Side-chain choices for a nanobody against mannose-6-phosphate isomerase

This site on bacterial mannose-6-phosphate isomerase poses a problem of mixed chemistry. It is made mostly of loops, where acidic and basic side chains lie close to exposed backbone and a few hydrophobic groups. A binder has to replace the water around these polar groups while accommodating both signs of charge.

Target sequence: MIEKISLLPEADRLTEFWSQRVLAQGNGTLFKVAKGIGSTTWHRHDDQDETFLLLEGTLTVQLRDGDVELSPGDLLVIPRGVEHCPRADDEVKFLLVGPEITSTAAGGKPAWS

Starting nanobody: EVQLVESGGGLVQPGGSLTLSCAASGFTVSDAEMAWYRQAPGKKRELVAGVTVKGTPYYMDSVKGRFTISRDNAKNSVYLQMNSLRAEDTAVYYCAAAIEDSRSEPYWGQGTLVTVSS

Predicted starting complex, target first:
């Protein structure tokens, strides 16, 4: 059955910040939603690029050489090996795209999905 | 030197209340994201509550409505008011600080034990 997925309602059902929920898979790529507030730790992913698409709120992606501020509809690709630390002063909701689930706070795979 | 010192832990009956305190030195708490984490034996350290630099509080779902985080800038301290305590709240509670523009891991206190037991 082909059915649409409404990203913001799915993000509203999340129970943990900075944890990814896989919603769909296509062409070897996972489409995952998350919500966040506060900051993660500085981290990097050596074996995949990480794509953020901001859905709601304002997300600051801190990089070692400067910050990138995202508004709803903005897309940012963090290349593999690049350290980053996402931060939000109020709750954000975003889509992550990539071949695997990236860890919460650079530590572990989310317990849900 | 940045230091975080937690206090206020102890033994409490289910349904009881405790207030945890985190006294900060070496930085101003309003310049940092402040958070409380907890770790029960054999489990990962987990976020409990936090307050952003702008002062927006946030909570894990299982403590919403029971726990309240607050800052006291005059005392350079952060508090966690814990009400309606349950056995699953038993853990060592840690204060954490992420100082704005820090390029290092968060700072951590040494922890304070909360035991909820009949």
């Amino acid at each position: 059955m082909i059915e649409k997925i409404s990203l913001l309602p799915e993000a509203d059902r999340l129970t943990e910040f900075w944890s990814q929920r896989v919603l769909a898979q296509g062409n070897g790529t996972l489409f995952k939603v998350a919500k966040g507030i506060g900051s993660t730790t500085w981290h990097r992913h050596d074996d995949q690029d990480e794509t953020f698409l901001l859905l709601e709120g304002t997300l600051t992606v801190q990089l070692r050489d400067g910050d990138v501020e995202l508004s709803p509809g903005d897309l940012l690709v963090i290349p593999r090996g690049v350290e980053h630390c996402p931060r939000a002063d109020d709750e954000v909701k975003f889509l992550l795209v990539g071949p695997e689930i990236t860890s919460t706070a650079a530590g572990g795979k989310p317990a849900w999905s | 030197e940045v230091q975080l010192v937690e206090s206020g832990g102890g033994l409490v009956q289910p349904g009881g209340s405790l207030t945890l305190s985190c006294a900060a030195s070496g930085f101003t708490v309003s310049d940092a994201e402040m958070a409380w984490y907890r770790q029960a034996p054999g489990k990962k350290r987990e976020l409990v509550a936090g307050v952003t630099v702008k002062g927006t509080p946030y909570y894990m779902d299982s403590v919403k409505g029971r726990f309240t985080i607050s800052r006291d800038n005059a005392k350079n301290s952060v508090y966690l008011q814990m009400n309606s305590l349950r056995a699953e709240d038993t853990a060592v509670y840690y204060c954490a600080a992420a100082i704005e523009d820090s390029r290092s891991e968060p700072y951590w206190g040494q922890g304070t034990l909360v035991t909820v037991s009949s």

Every structure here, and every gain, loss or lack of change, is a computational estimate rather than a measurement. Residues are numbered sequentially along each chain, not by an antibody scheme. Each candidate makes swaps in the current lead and is compared with it. Residues belong to the binder unless marked as the target's.

1. What does Glu33→Asp do in CDR1? The glutamate rests on target Gly38 and Ser39, hydrogen bonding to the serine's side chain and backbone. The swap is predicted to weaken binding. No reliable pose emerges, but the shorter acid may reach those partners poorly in this setting.

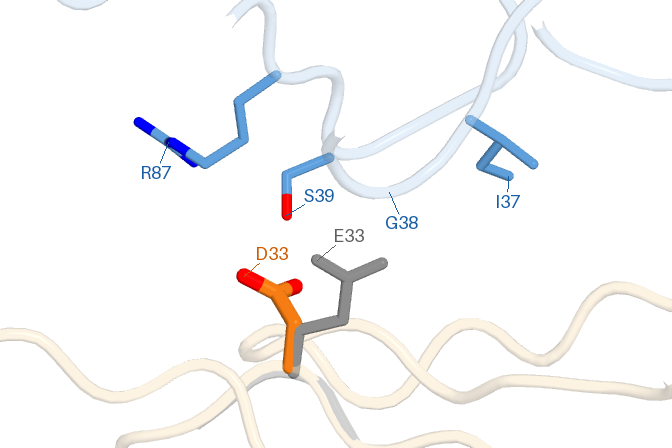
Glu33→Asp laid onto the earlier pose, with the old side chain gray, the new one orange, and target Ile37, Gly38, Ser39 and Arg87 blue. These views use one predicted model apiece and draw its polar contacts as dashes; a bond that most other predictions lack is treated as absent in the text.

2. How do Lys54→Arg and Tyr59→Ser fare in CDR2? The lysine lies against target Asp89, and the tyrosine grazes target Phe17. Together they are expected to hurt badly. The complex cannot be modelled with confidence, and neither swap can be singled out.

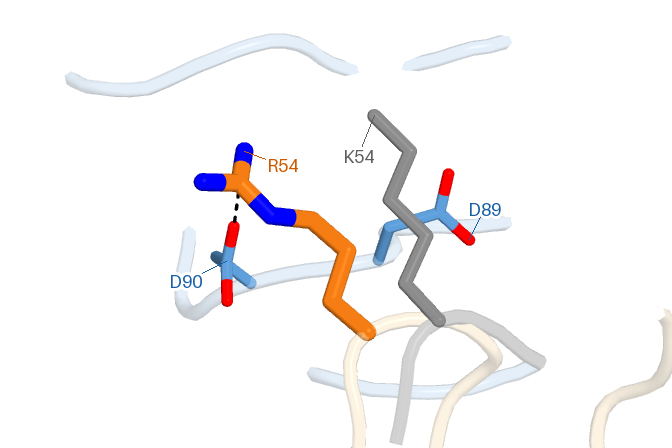
Lys54→Arg beside target Asp89 and Asp90.

3. What follows from Glu100→Arg and Glu105→Asp in CDR3? Glu100 has no stable partner, while Glu105 brushes target Thr41 and Trp42. The pair is predicted to strengthen binding and becomes the current lead. In a shifted pose, Asp105 forms a salt bridge with target Arg64, perhaps outweighing a new approach of Asp101 to like-charged target Asp67. Arg100 finds no lasting contact.

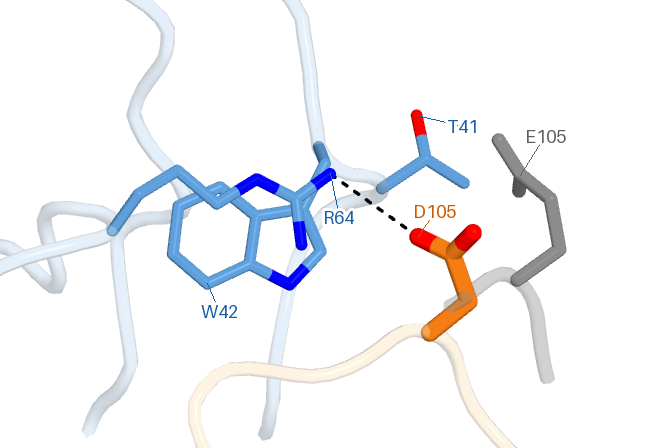
Glu105→Asp with target Thr41, Trp42 and Arg64.

4. What about Glu33→Gly with Arg103→Asn? Glu33 hydrogen bonds to target Ser39. In CDR3, Arg103 lies along target residues 64–66, bonds through its backbone to target Arg64 and pairs with target Asp67. Predicted binding weakens sharply, leaving no dependable pose. Removing two polar anchors at once is a plausible cause.

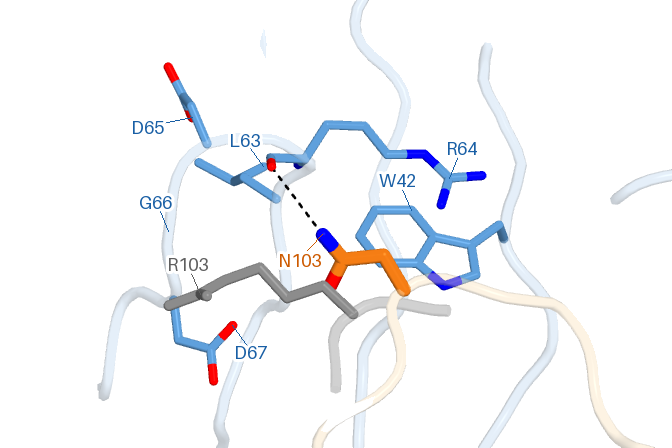
Arg103→Asn near target Trp42 and Leu63 through Asp67.

5. How does CDR2 respond to Lys54→Val and Tyr58→Arg? Lys54 touches target Asp89, and Tyr58 covers target Ile37 and Gly38. This candidate is expected to hurt greatly. Its placement is uncertain, so the cost could lie in the lost lysine, the lost ring or both.

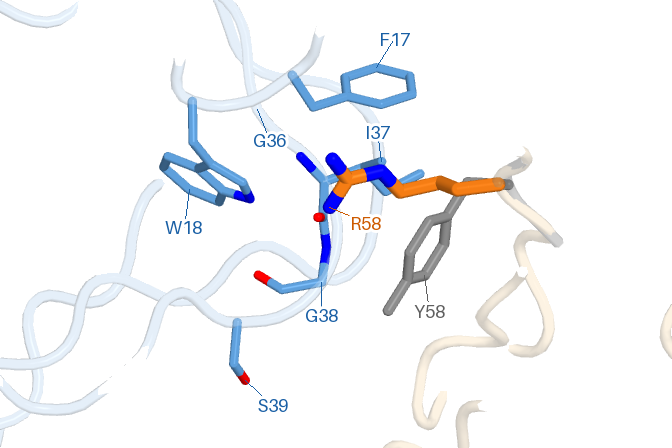
Tyr58→Arg laid onto the earlier pose, near target Phe17, Ile37 and Gly38.

6. What happens with Arg103→Pro? The arginine runs along target residues 64–66 and forms a salt bridge with target Asp67. The model predicts weaker binding. Only the backbone bond to target Arg64 survives at this position, the pose moves, and Asp105 loses its salt bridge. Proline's lack of charge and its rigidity may both contribute.

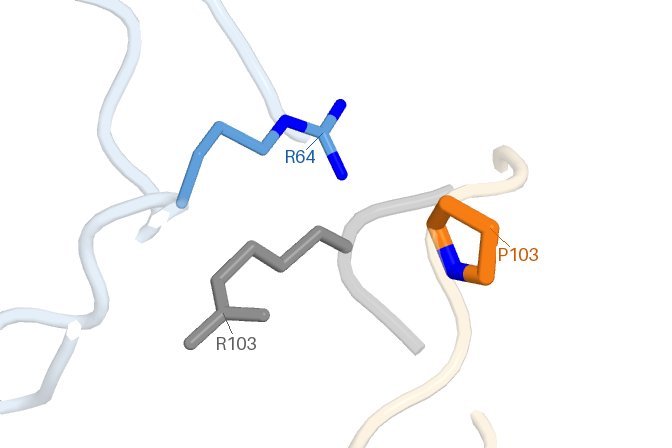
Arg103→Pro beside target Arg64, with the old binder laid onto the new pose.

7. What is the effect of Glu33→Leu? The acid contacts target Gly38 and hydrogen bonds to target Ser39. The swap is expected to hurt. Leucine touches both residues but makes no hydrogen bonds, suggesting that nonpolar contact is a poor substitute here.

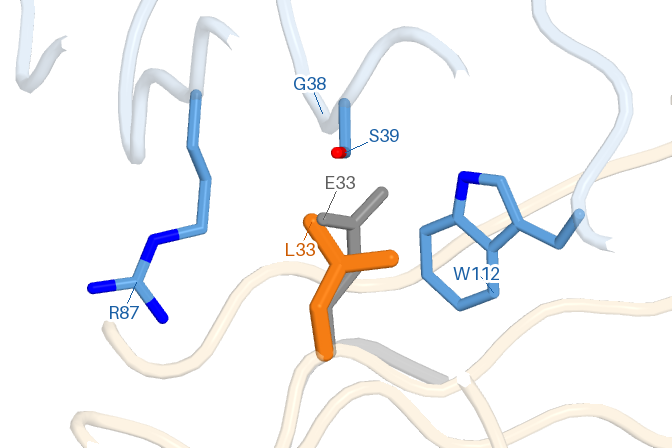
Glu33→Leu with target Gly38, Ser39, Arg87 and Trp112.

8. How does Thr56→Tyr fare in CDR2? Threonine sits against target Ile37 and hydrogen bonds to target Asp90 and the backbone of target Asp89. Binding is predicted to weaken greatly. Tyrosine merely leans on target Asp90, probably because its hydroxyl sits too far out to make the same bonds.

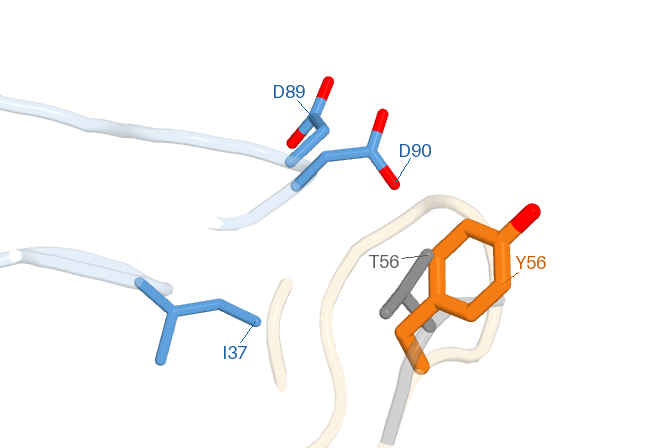
Thr56→Tyr among target Ile37, Asp89 and Asp90.

9. What does Ser104→Val do in CDR3? The serine only skims target Trp42 and Arg64. Predicted binding is essentially unchanged, and the current lead stays. Valine makes a backbone hydrogen bond to target Trp42, apparently with little net benefit.

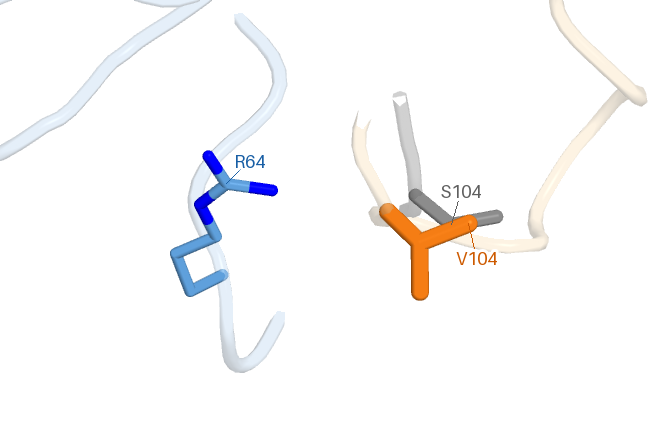
Ser104→Val near target Arg64.

10. What comes of Glu33→Tyr with Val53→Asp? Glu33 bonds to target Ser39, while Val53 in CDR2 lightly touches target Asp89. The combination is expected to hurt. Tyr33 bonds to target Arg87 and Asp89, and Lys54 and Asp101 gain salt bridges. However, Asp53 brings negative charge near target Asp89, whose backbone loses its bonds to Thr52 and Thr56. These costs, with the lost bonds to target Ser39, may outweigh the gains.

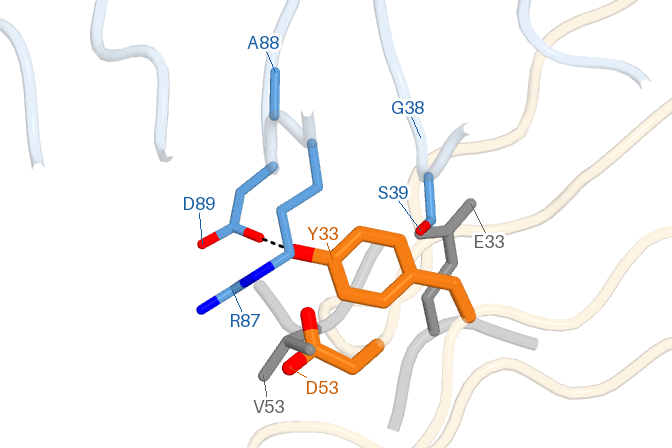
Glu33→Tyr and Val53→Asp with target Gly38, Ser39, Arg87 and Asp89.

11. What does Lys54→Ile do by itself? The lysine rests against target Asp89. A large weakening is predicted, with no trustworthy pose. A branched hydrocarbon probably suits this acidic loop less well than a flexible, positive side chain.

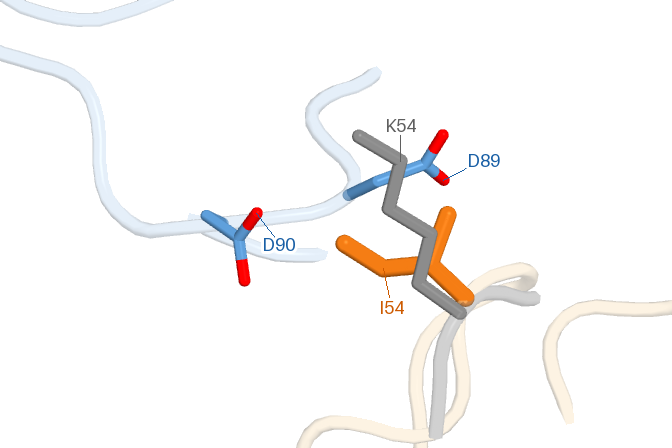
Lys54→Ile laid onto the earlier pose, beside target Asp89 and Asp90.

12. How does Glu33→Asp fare with Arg100 and Asp105 present? Glu33 still contacts target Gly38 and both the side chain and backbone of target Ser39. The swap is predicted to strengthen binding greatly and is carried forward. Asp33 keeps the side-chain hydrogen bond, though it lies near like-charged target Asp89. Arg100 now meets target Arg87 and forms a salt bridge with target Asp89, while Asp105 loses its own bridge. The shorter acid may let Arg100 settle in, which would explain the contrast with candidate 1.

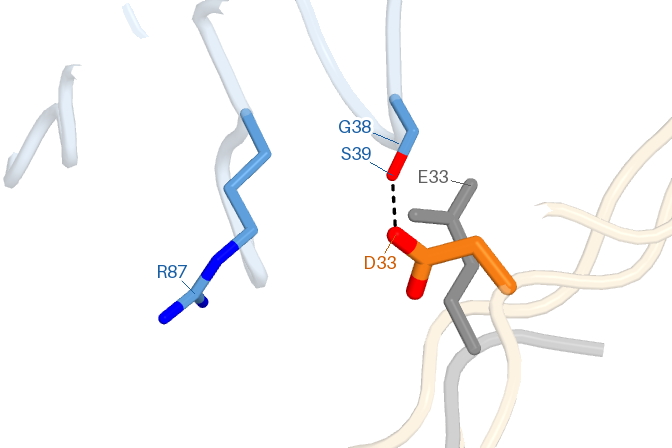
Glu33→Asp with target Gly38, Ser39 and Arg87.

13. What about Pro106→Tyr in CDR3? Proline sits on target Thr41. The swap is expected to help, and it joins the current lead. Tyrosine keeps that contact and bonds to the backbone of target Ser39, although Asp33 loses its bond to that serine. Asp105 also gains a bond to the backbone of target Trp42. Fuller use of exposed backbone is a likely reason for the gain.

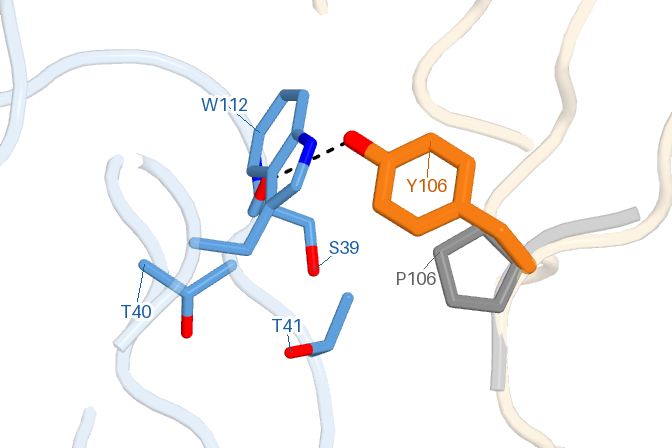
Pro106→Tyr with target Ser39, Thr40, Thr41 and Trp112.

14. What follows from Ala98→Phe in CDR3? Alanine just reaches target Ser39. Much weaker binding is predicted. The ring presses on that serine, but the pose shifts, parting Asp33 from target Ser39 and Arg103 from target Trp42. There seems to be little room for bulk.

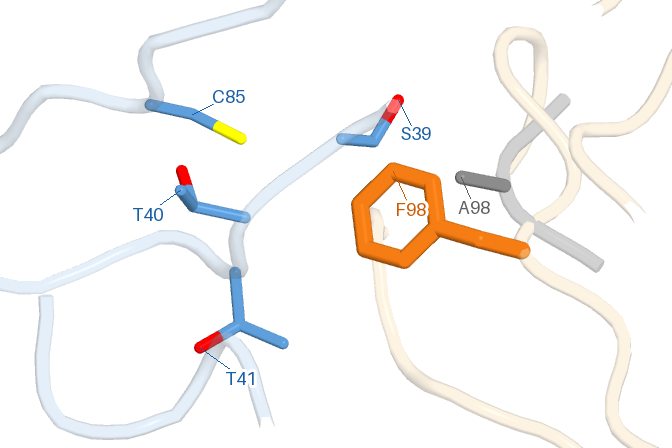
Ala98→Phe near target Ser39, Thr40, Thr41 and Cys85.

15. How do Lys54→Arg and Ala98→His fare together? Lys54 touches target Asp89 and by now pairs with target Asp90, while Ala98 grazes target Ser39. The pair is expected to hurt severely. Yet Arg54 forms salt bridges with both acids, and His98 hydrogen bonds to target Ser39 and the backbone of target Thr40. These contacts do not explain the loss.

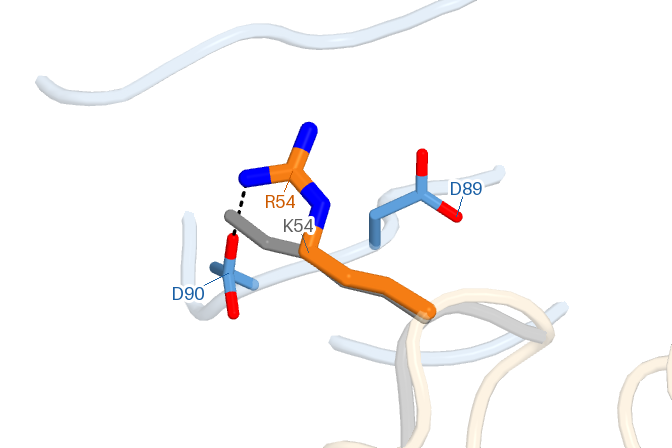
Lys54→Arg with target Asp89 and Asp90.

16. What is the effect of Ser104→Gly? The serine makes only glancing contact with target Trp42. This swap is predicted to weaken binding. Glycine keeps that faint contact, but Asp105 loses its bond to the same tryptophan's backbone, and framework Asp61 leaves target Thr15. Since valine is tolerated in an earlier lead, added loop flexibility is a likelier cause than the missing hydroxyl.

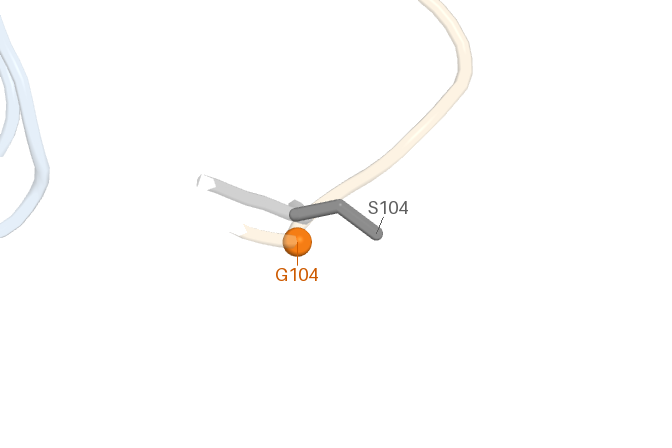
Ser104→Gly, with no target residue close enough to be drawn.

17. What happens with Thr56→His? Threonine touches target Ile37 while bonding to target Asp89 and Asp90. Predicted binding weakens steeply. Histidine keeps both hydrogen bonds but loses the isoleucine contact. Lys54 also loses its salt bridge, and Asp105 leaves target Trp42. As with tyrosine, a ring seems to fit this position poorly.

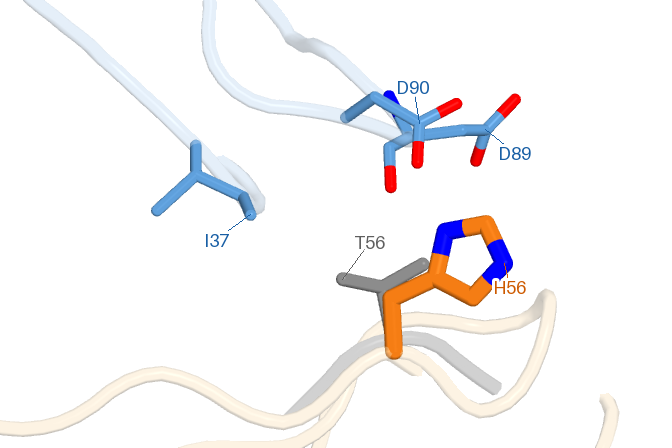
Thr56→His among target Ile37, Asp89 and Asp90.

18. What does Arg100→Glu do? The arginine lies against target Arg87, despite their like charges, and pairs with target Asp89. Restoring glutamate is expected to hurt greatly. It scarcely reaches target Arg87 and cannot form the bridge to target Asp89, suggesting that this pairing matters in the current lead.

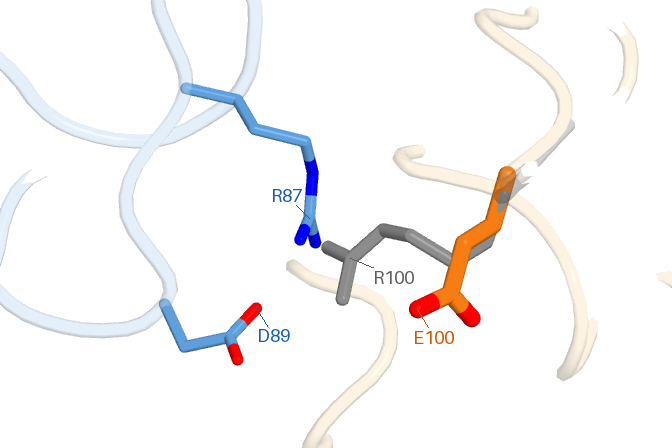
Arg100→Glu with target Arg87 and Asp89.

The best design overall is candidate 13, which carries Glu33→Asp, Glu100→Arg, Glu105→Asp and Pro106→Tyr. It is predicted to bind far more strongly than the start, and its interface is modelled with confidence.

Final sequence: EVQLVESGGGLVQPGGSLTLSCAASGFTVSDADMAWYRQAPGKKRELVAGVTVKGTPYYMDSVKGRFTISRDNAKNSVYLQMNSLRAEDTAVYYCAAAIRDSRSDYYWGQGTLVTVSS

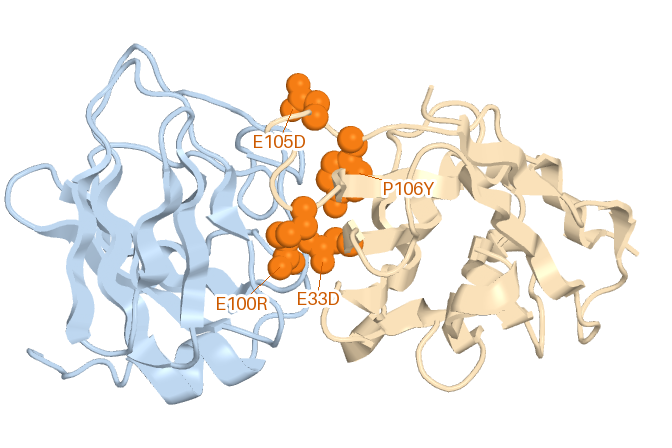
The whole final complex, with the target pale blue, the binder pale orange and side chains that differ from the start as orange spheres.

The predictions favor a CDR2 that matches the target's acidic loop and the nonpolar patch beside it. Compact Thr52 and Thr56 touch target Ile37 and bond to the backbone of target Asp89. Lys54 supplies positive charge to target Asp90, and the Tyr58 ring covers target Phe17, Ile37 and Gly38.

In CDR3, they favor Arg100 facing target Asp89, Arg103 facing target Asp67, and Tyr106 bonding to the backbone of target Ser39. Asp105 meets target Trp42, though its swap is never tested alone. In CDR1, a short acid is preferred at position 33, but only with the altered CDR3.

The predictions argue against rings at 56 and probably 98, hydrocarbon side chains at 33 or 54, an acid at 100, proline at 103 and glycine at 104. Extra contacts do not guarantee stronger predicted binding, so each swap is best judged alongside its neighbors.